# Interface substitutions in a minibinder against chorismate mutase

The target was chorismate mutase from Halarsenatibacteraceae.

Target sequence: MLAIRGATTIKEDNKESVQNAVRELIKEIWSSNTINESEVISITFSTTSDIKSYYPAKAFRDLGYDRIPLFSSLEPEITGALDHTIRLLIYLERPNSRDVKHIYLNEAANLRPDLID

Starting binder: SAEEEAAIVALLEAMGVSEEEIEELLEFVEEKKAENGAGSVVVEKKGPNRVVVSFYDKNRPNRPVFVTQYRFHR

Structure prediction before any mutation:
Amino acid sequence: MLAIRGATTIKEDNKESVQNAVRELIKEIWSSNTINESEVISITFSTTSDIKSYYPAKAFRDLGYDRIPLFSSLEPEITGALDHTIRLLIYLERPNSRDVKHIYLNEAANLRPDLID
Amino acid sequence: SAEEEAAIVALLEAMGVSEEEIEELLEFVEEKKAENGAGSVVVEKKGPNRVVVSFYDKNRPNRPVFVTQYRFHR
């Protein structure tokens, strides 16, 4: 079993922004990791408390994924932590794959500059 | 399919990809379509030497069943 981490941010808390952010993050994860949908076991999403407009998990369903188990959580409120953040953790089952690419977009890229290159 | 292939070729020619590498990508697309039961494919530029290749099931055209990146060399 393998896990992929992902994160992104939005500028404004509204449905369209959440939908677009999830779409972009999923597209980047799928392409960077050569994803076949059948390999995906589950996805856990988290948001900072300032995202109240829409569930990222529902935004993922809106892309047409109806069978993958999803879970949603709230991030702890930590002083100085990045605002307007959507994170996810994807569990995969695939043969002989050891290397995954974790994806950090928009302002979330500043969280893991060590993953660039 | 003929329209699909023409779109792929037009994109790759605009990127400066050689005829040899264009043919190699087209063979890759045909192979992966067969392997994944895909009815269509979309190719999009990702960088000067990279594209994203998204394969769609004919029964589920709203999301890809297989997505990968393809790199060219000079």
């Amino acid at each position: 079993m393998l896990a992929i981490r992902g994160a992104t941010t939005i500028k404004e808390d509204n449905k369209e922004s959440v939908q677009n952010a999830v779409r972009e993050l999923i597209k980047e994860i799928w392409s960077s990791n050569t994803i076949n949908e059948s390999e995906v076991i589950s996805i856990t999403f988290s948001t900072t408390s300032d995202i109240k407009s829409y569930y990222p998990a529902k935004a993922f369903r809106d892309l047409g994924y109806d069978r993958i188990p999803l879970f949603s959580s709230l991030e702890p409120e930590i002083t100085g932590a990045l605002d307007h953040t959507i994170r996810l953790l994807i569990y995969l089952e695939r043969p002989n794959s050891r290397d995954v690419k974790h994806i950090y977009l928009n302002e979330a890229a500043n969280l893991r500059p060590d993953l660039i290159d | 399919s003929a329209e699909e292939e023409a779109a792929i070729v037009a994109l790759l020619e605009a990127m400066g990809v050689s005829e040899e590498e264009i043919e190699e990508l087209l063979e890759f697309v045909e192979e992966k379509k067969a392997e994944n039961g895909a009815g269509s494919v979309v190719v999009e530029k990702k960088g000067p030497n990279r594209v994203v290749v998204s394969f769609y099931d004919k029964n589920r055209p709203n999301r890809p069943v297989f997505v990968t990146q393809y790199r060219f060399h000079r």

All structures and outcomes below are computed predictions, with no experimental measurements behind them.

## Design 1

Ala34Glu + Asn62Lys + Arg63Gln + Phe66Arg altered helix 2, a loop and strand 3 of the starting binder, which had no reliable placement on the target. The design ranked lower, leaving the starting binder as the incumbent. Its placement was also uncertain, so no contacts explained the result.

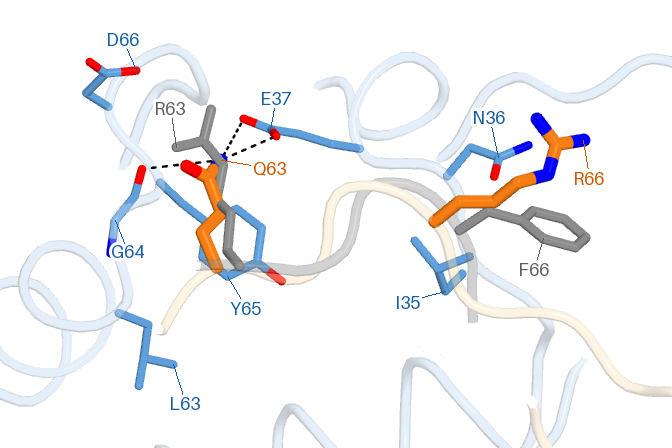
Arg63Gln + Phe66Arg, with old side chains in gray, new ones in orange, and target residues including Asn36, Glu37 and Tyr65 in blue. In every panel, a dashed line is a polar contact in that particular model; the text goes by what most predictions agree on, which may be fewer bonds.

## Design 2

Arg63His + Pro64Ile + Phe66Ser changed the loop and adjoining strand 3, where no contacts could yet be assigned. The design ranked far higher and became the incumbent.

Binder His63 hydrogen-bonded to target Glu37 and the Gly64 backbone, lying against target Gly64 and Tyr65. Binder Ile64 rested on target Lys27 and Trp30, its backbone hydrogen-bonding to target Trp30 and Tyr65, and Ser66 met target Asn36. Proline lacks a backbone NH, so its removal may have helped this segment form hydrogen bonds, although no substitution was tested alone.

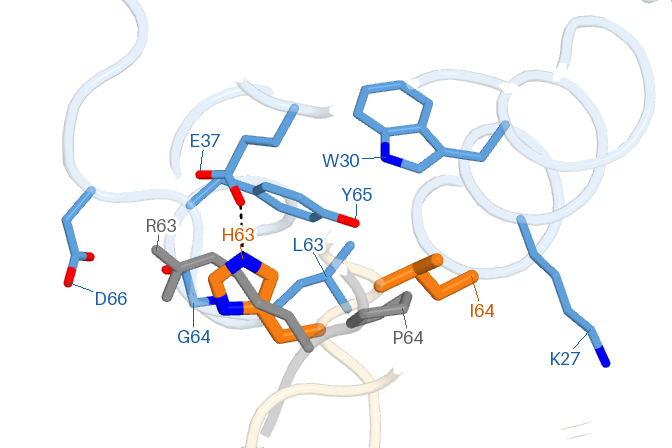
Arg63His + Pro64Ile with target Lys27, Trp30, Glu37, Gly64 and Tyr65.

## Design 3

Val52Glu + Tyr56Phe + Val67Met replaced two strand 2 residues that grazed target Ser31 and Lys27, respectively, and a strand 3 valine seated against target Trp30, Ser31 and Thr34. That valine also paired backbones with target Ile35. The design came out far behind in the prediction and could not be placed reliably. A charge at position 52 or a longer side chain at 67 may have obstructed docking.

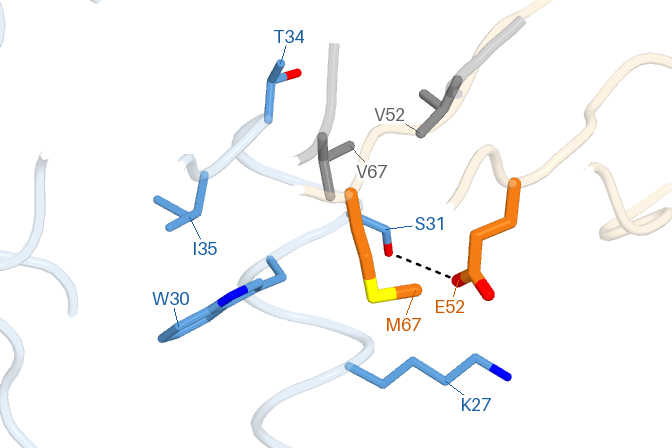
Val67Met + Val52Glu near target Trp30, Ser31, Thr34 and Ile35.

## Design 4

The substitutions were Lys46Gln + Asn62Tyr + Ile64Thr + Val65Lys. Lys46 had brushed target Ser31, Asn62 had contacted target Arg23, Ile64 had covered target Lys27 and Trp30, and Val65 had paired backbones with target Glu37. The result was inferior by the score.

The backbone hydrogen bonds survived and Tyr62 reached target Leu63, but Thr64 lost contact with target Lys27. The smaller, polar threonine probably covered this patch less well than isoleucine.

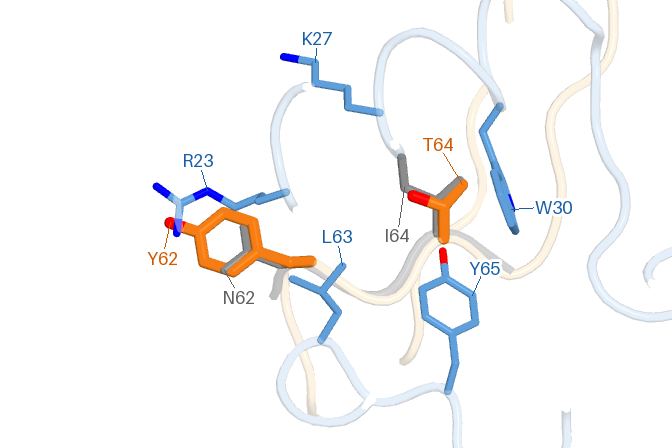
Ile64Thr + Asn62Tyr with target Arg23, Lys27, Trp30, Leu63 and Tyr65.

## Design 5

Arg60Gln + Val67Ala changed a loop residue lying against target Gly64 and the valine contacting target Trp30, Ser31 and Thr34. Predicted affinity increased greatly, and both substitutions were carried forward.

Gln60 kept the loop contact. Ala67 gave up target Thr34 but retained the other contacts, including the backbone bond to target Ile35. Elsewhere, binder Glu44 and Lys46 formed salt bridges with target Lys27 and Glu28, respectively, binder Asn36 hydrogen-bonded to target Asn36, and binder Asn62 left target Arg23. The small alanine may have let the sheet settle against the target helix, though Gln60 could also have contributed.

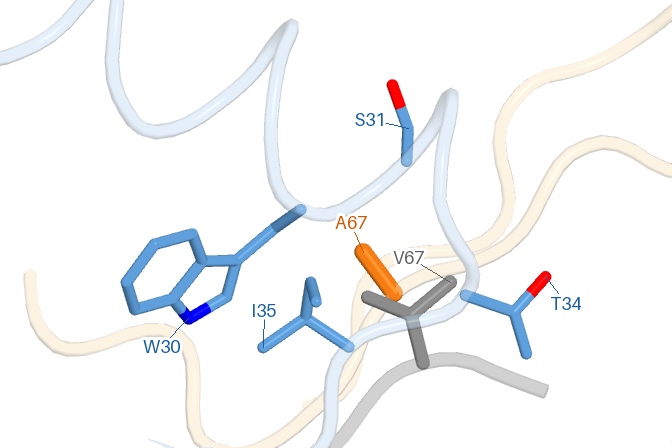
Val67Ala beside target Trp30, Ser31, Thr34 and Ile35.

## Design 6

Arg50Ser + Tyr56Trp replaced strand 2 residues in marginal contact with target Asp117 and Lys27, respectively. The design ranked far lower than the incumbent. Neither new residue held a contact, but the loss of such light interactions did not explain so large a decline.

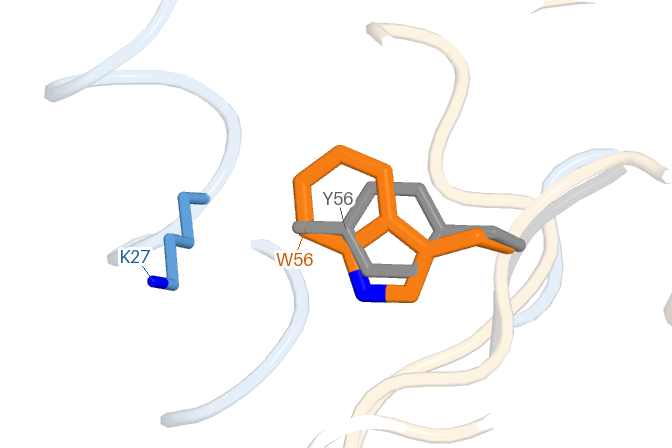
Tyr56Trp and target Lys27.

## Design 7

Lys46Tyr + Thr68Ser altered the lysine bridging to target Glu28 and a threonine that both packed against and hydrogen-bonded to target Thr34. The pair was expected to hurt binding.

Tyr46 lay against target Glu28 and offered a hydrogen bond in place of the salt bridge, while Ser68 only skimmed target Ser31 and Thr34. Losing either the positive charge or the methyl group that helps orient threonine's hydroxyl could have been responsible.

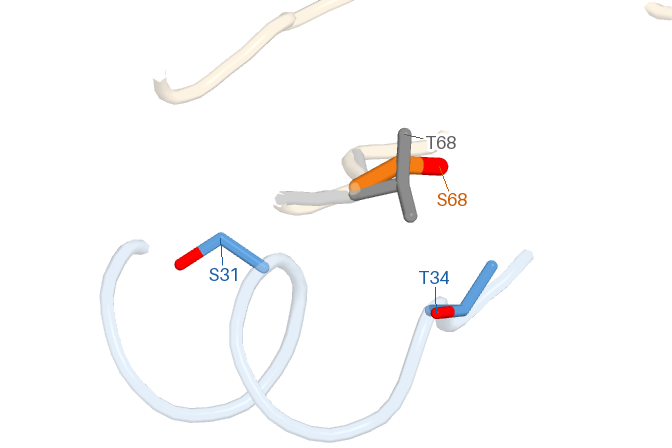
Thr68Ser with target Ser31 and Thr34.

## Design 8

This design carried Asn36Thr + Glu44Asn + Gln69Glu + Arg71Lys. Binder Asn36 had hydrogen-bonded to target Asn36, Glu44 had bridged to target Lys27, Gln69 had hydrogen-bonded to target Ser31 and Ser32, and Arg71 had sat near the like-charged target Lys101. Predicted affinity decreased sharply.

Of the new residues, only Glu69 reached the target, grazing Thr34. Binder Ser66 also lost a hydrogen bond and Ala67 its packing, suggesting that the sheet had shifted without its polar anchors.

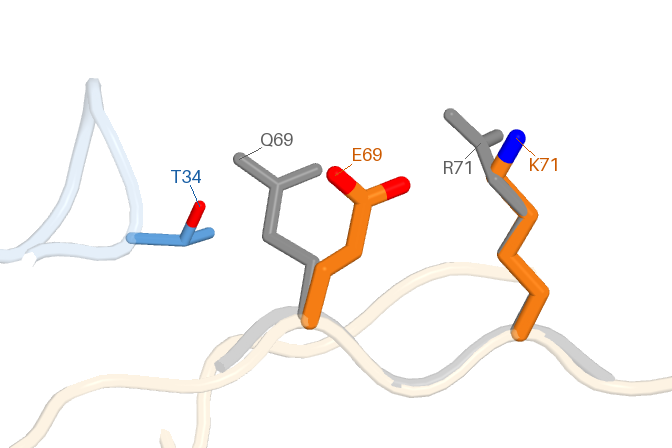
Gln69Glu + Arg71Lys with target Thr34, the old binder superimposed on the new pose.

## Design 9

Leu25Phe + Lys32Gln + Lys45Pro + Tyr56Ile spanned helix 2 and strands 1 and 2. Among the old residues, only Tyr56 had touched the target, lightly, at Lys27. The design came out ahead in the prediction and became the incumbent.

None of the new residues made a persistent target contact, although binder Val65 gained packing against target Glu37. The benefit may have arisen indirectly through the binder's fold; the contacts did not establish a cause.

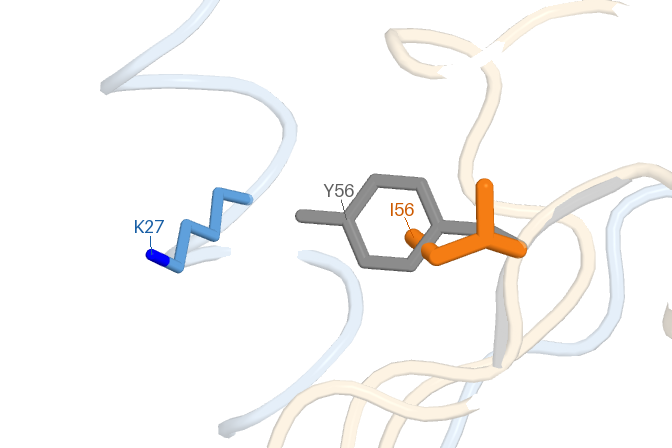
Tyr56Ile and target Lys27.

## Design 10

His63Gln + Ile64Trp + Ala67Phe replaced the histidine bonded to target Glu37, Leu63 and Gly64, the isoleucine on target Lys27 and Trp30, and the alanine against target Trp30 and Ser31. The design was far inferior by the score and had no dependable docked arrangement. Two large aromatic rings plausibly crowded target Trp30, though losing the histidine may also have mattered.

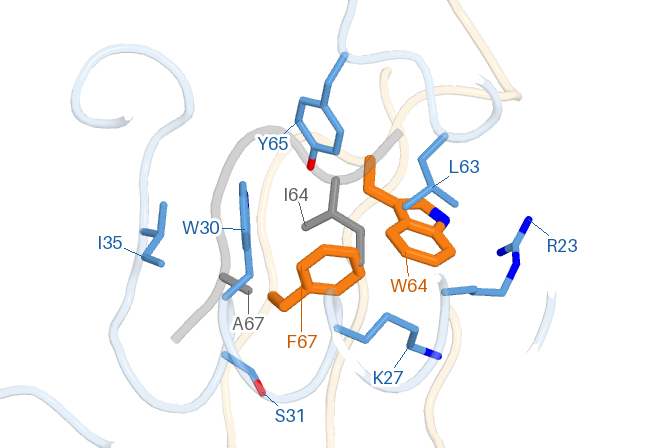
Ile64Trp + Ala67Phe around target Lys27, Trp30, Ser31 and Tyr65.

## Design 11

In Glu44Met + Asn62Glu + Ser66Ala, the outgoing glutamate had bridged to target Lys27, the asparagine had touched target Leu63, and the serine had hydrogen-bonded to the target Ile35 backbone. The design ranked far lower.

Glu62 gained a salt bridge with target Arg23, but Met44 held no contact, and Ala66, lacking a hydroxyl, kept only its packing against target Asn36. The new charge pair apparently could not replace the two lost polar interactions.

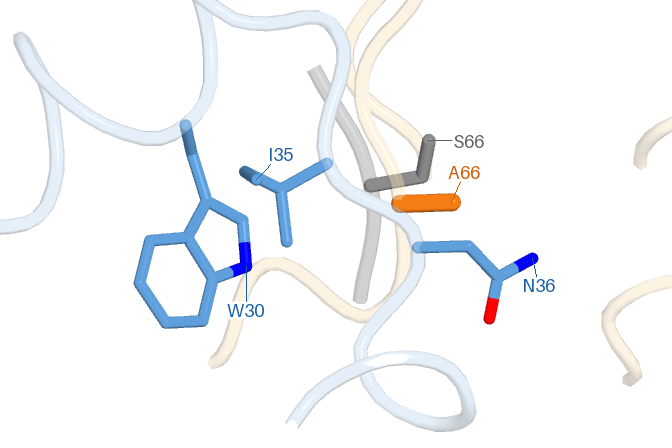
Ser66Ala with target Trp30, Ile35 and Asn36.

## Design 12

Glu44Tyr + Gln60Phe + Ala67Leu changed the partner of target Lys27, a glutamine skimming target Leu63 and Gly64, and the alanine against target Trp30 and Ser31. Together they were expected to hurt binding substantially.

Phe60 packed against target Leu63 and Gly64, and Leu67 against target Trp30 and Thr34, but both strand 1 salt bridges and the hydrogen bond from binder Asn36 disappeared. Tyr44 removed one charge directly, and the bulkier leucine may have propped the sheet away from the helix.

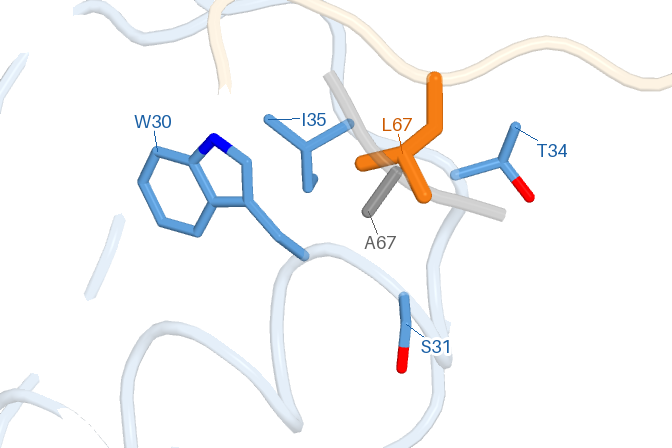
Ala67Leu beside target Trp30, Ser31, Thr34 and Ile35.

## Design 13

Lys46Glu + Val65Ala + Ser66Asp affected residues that had engaged target Glu28, Glu37 and the Ile35 backbone, respectively. The design fell far behind in the prediction, and its position on the target became uncertain. Repulsion was a plausible cause, since Glu46 would have faced target Glu28, and Asp66 could not donate a hydrogen bond as serine could.

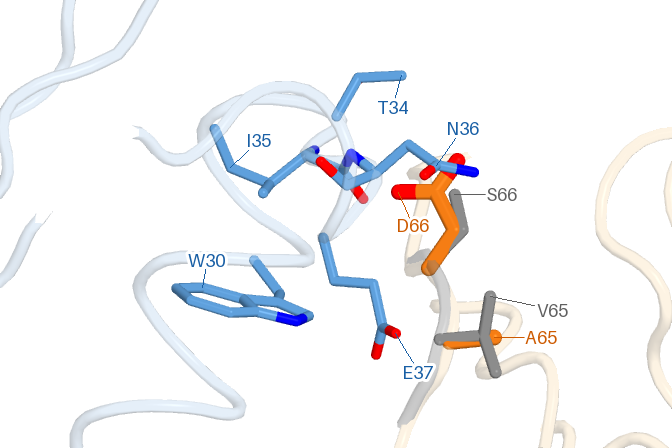
Ser66Asp + Val65Ala with target Ile35, Asn36 and Glu37, the variant superimposed on the earlier design's pose.

## Design 14

Glu44Leu + Thr68Val + Gln69Arg replaced residues that had bridged to target Lys27, hydrogen-bonded to target Thr34 and leaned on target Ser31, respectively. A large decrease in predicted affinity followed.

Leu44 made no lasting contact, and Val68 and Arg69 merely brushed target Thr34. Leucine and valine roughly preserved size while removing a carboxylate and a hydroxyl, suggesting that these sites depended on polar groups.

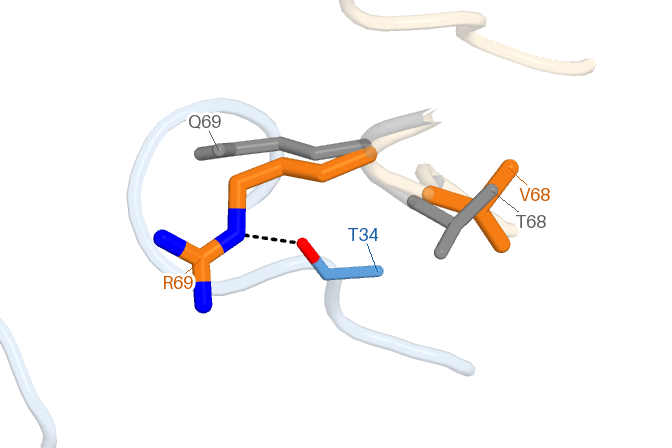
Gln69Arg + Thr68Val with target Thr34, the old binder superimposed on the new pose.

## Design 15

Asn36Ile + Lys46Asn + Ser54Asp changed the partners of target Asn36 and Glu28, along with a strand 2 serine grazing target Lys27. By the score, the design was far inferior.

Asp54 formed a salt bridge with target Lys27, but Ile36 and Asn46 disengaged, and binder Ser66 lost its bond to target Ile35. Another acid for a lysine that already had a partner probably added too little to offset those losses.

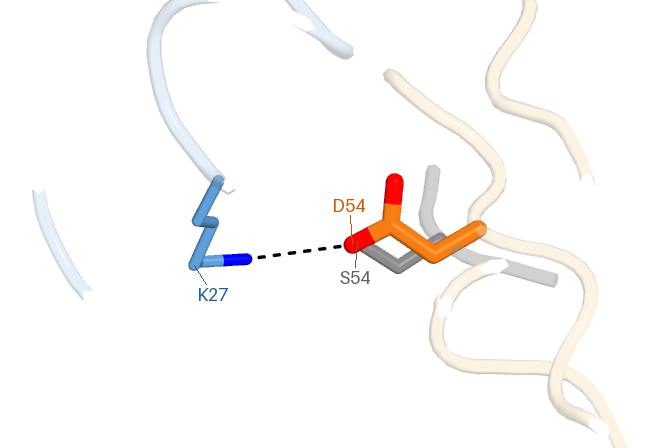
Ser54Asp and target Lys27.

## Design 16

The substitutions were Val52Thr + Ile64Ser + Val65Thr + Ala67Ile. Val52 had contacted target Ser31, Ile64 target Lys27 and Trp30, Val65 target Glu37, and Ala67 target Trp30 and Ser31. The design ranked far lower, with no trustworthy placement. Making three nonpolar contacts polar while enlarging position 67 probably disrupted the fit, though the effects could not be separated.

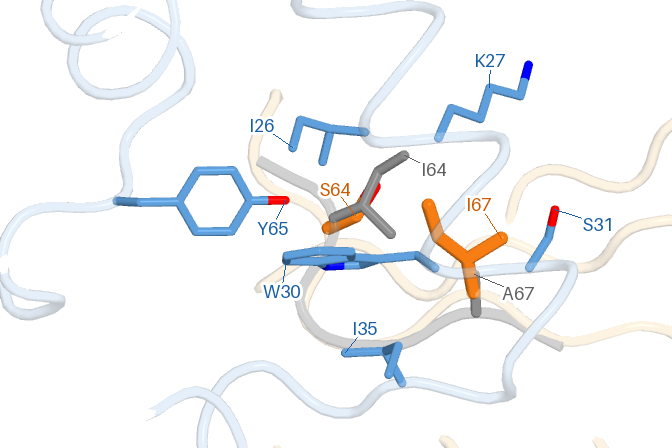
Ala67Ile + Ile64Ser with target Lys27, Trp30 and Ser31, the variant superimposed on the earlier design's pose.

## Design 17

Lys46Met + Gln60Asn + Ala67Val + Gln69Asn altered the partner of target Glu28, the glutamine near target Leu63 and Gly64, and two strand 3 residues resting on target Ser31. Predicted affinity decreased greatly.

Asn60 hydrogen-bonded to the target Leu63 backbone and Val67 reached target Thr34, which Asn69 only grazed. Both strand 1 salt bridges were lost, even though binder Glu44 was unchanged. Those bridges had also been absent before design 5, supporting the inference that valine at 67 hindered their formation.

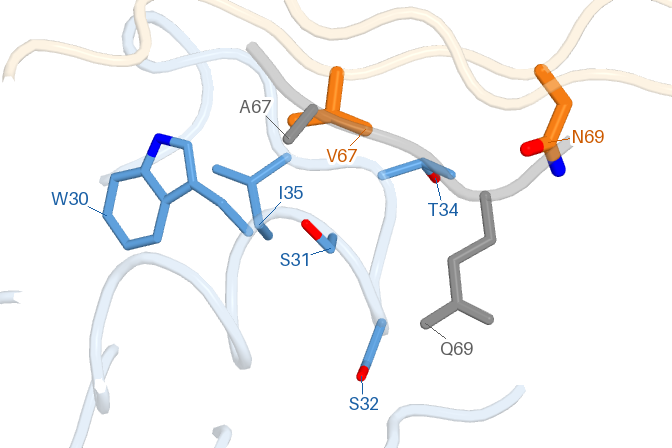
Ala67Val + Gln69Asn with target Trp30, Ser31, Ser32, Thr34 and Ile35.

## Design 18

Glu44Ala + Gln60Tyr + Asn62Ser replaced the glutamate paired with target Lys27 and two loop residues beside target Leu63. The design came out far behind in the prediction.

Tyr60 lay against target Leu63 and Gly64, and Ser62 against target Arg23, while Ala44 held no contact. As in designs 11 and 12, new loop contacts seemed a poor exchange for the salt bridge.

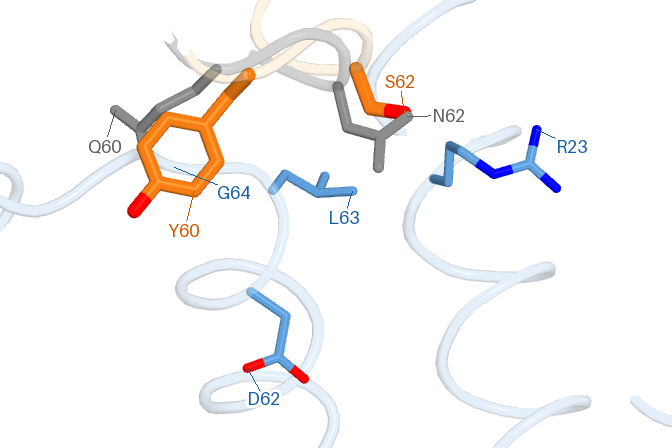
Gln60Tyr + Asn62Ser with target Arg23, Asp62, Leu63 and Gly64.

## The best design and the target's preferences

Design 9 was the best overall and ranked far higher than the starting binder. It combined Arg63His + Pro64Ile + Phe66Ser, Arg60Gln + Val67Ala, and Leu25Phe + Lys32Gln + Lys45Pro + Tyr56Ile.

Final sequence: SAEEEAAIVALLEAMGVSEEEIEEFLEFVEEQKAENGAGSVVVEPKGPNRVVVSFIDKNQPNHIVSATQYRFHR

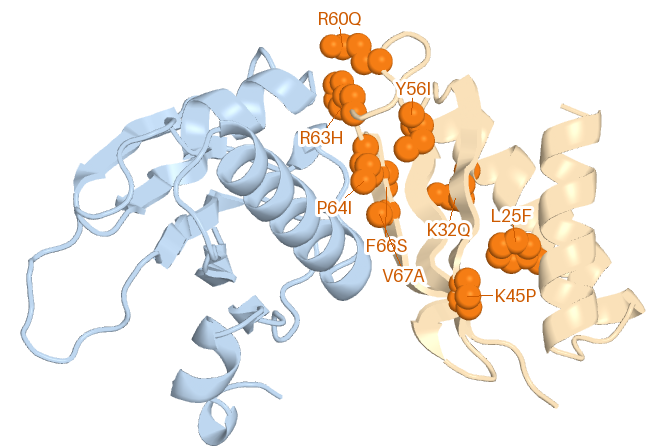
The final complex, with the target in pale blue, the binder in pale orange and side chains that differ from the start as orange spheres.

Because substitutions always came in groups, the preferences at individual positions remained inferences. The predictions favored an interface carried by binder residues 63 to 69, with backbone hydrogen bonds from positions 65 and 67 to target Glu37 and Ile35. Within that segment they favored histidine at 63 to engage target Glu37, a medium-sized hydrophobic residue at 64 over target Lys27 and Trp30, and a small alanine at 67. Serine at 66 and threonine at 68 supplied hydroxyls for the target Ile35 backbone and Thr34. Alongside, they favored an acid at 44 opposite target Lys27, a base at 46 opposite target Glu28, and an amide at 36 opposite target Asn36.

The predictions disfavored designs that enlarged position 67, put proline, a small polar residue or tryptophan at 64, removed the hydroxyl at 66 or 68, or gave up either strand 1 charge. Extra contacts from binder positions 60 and 62 never made up for such changes.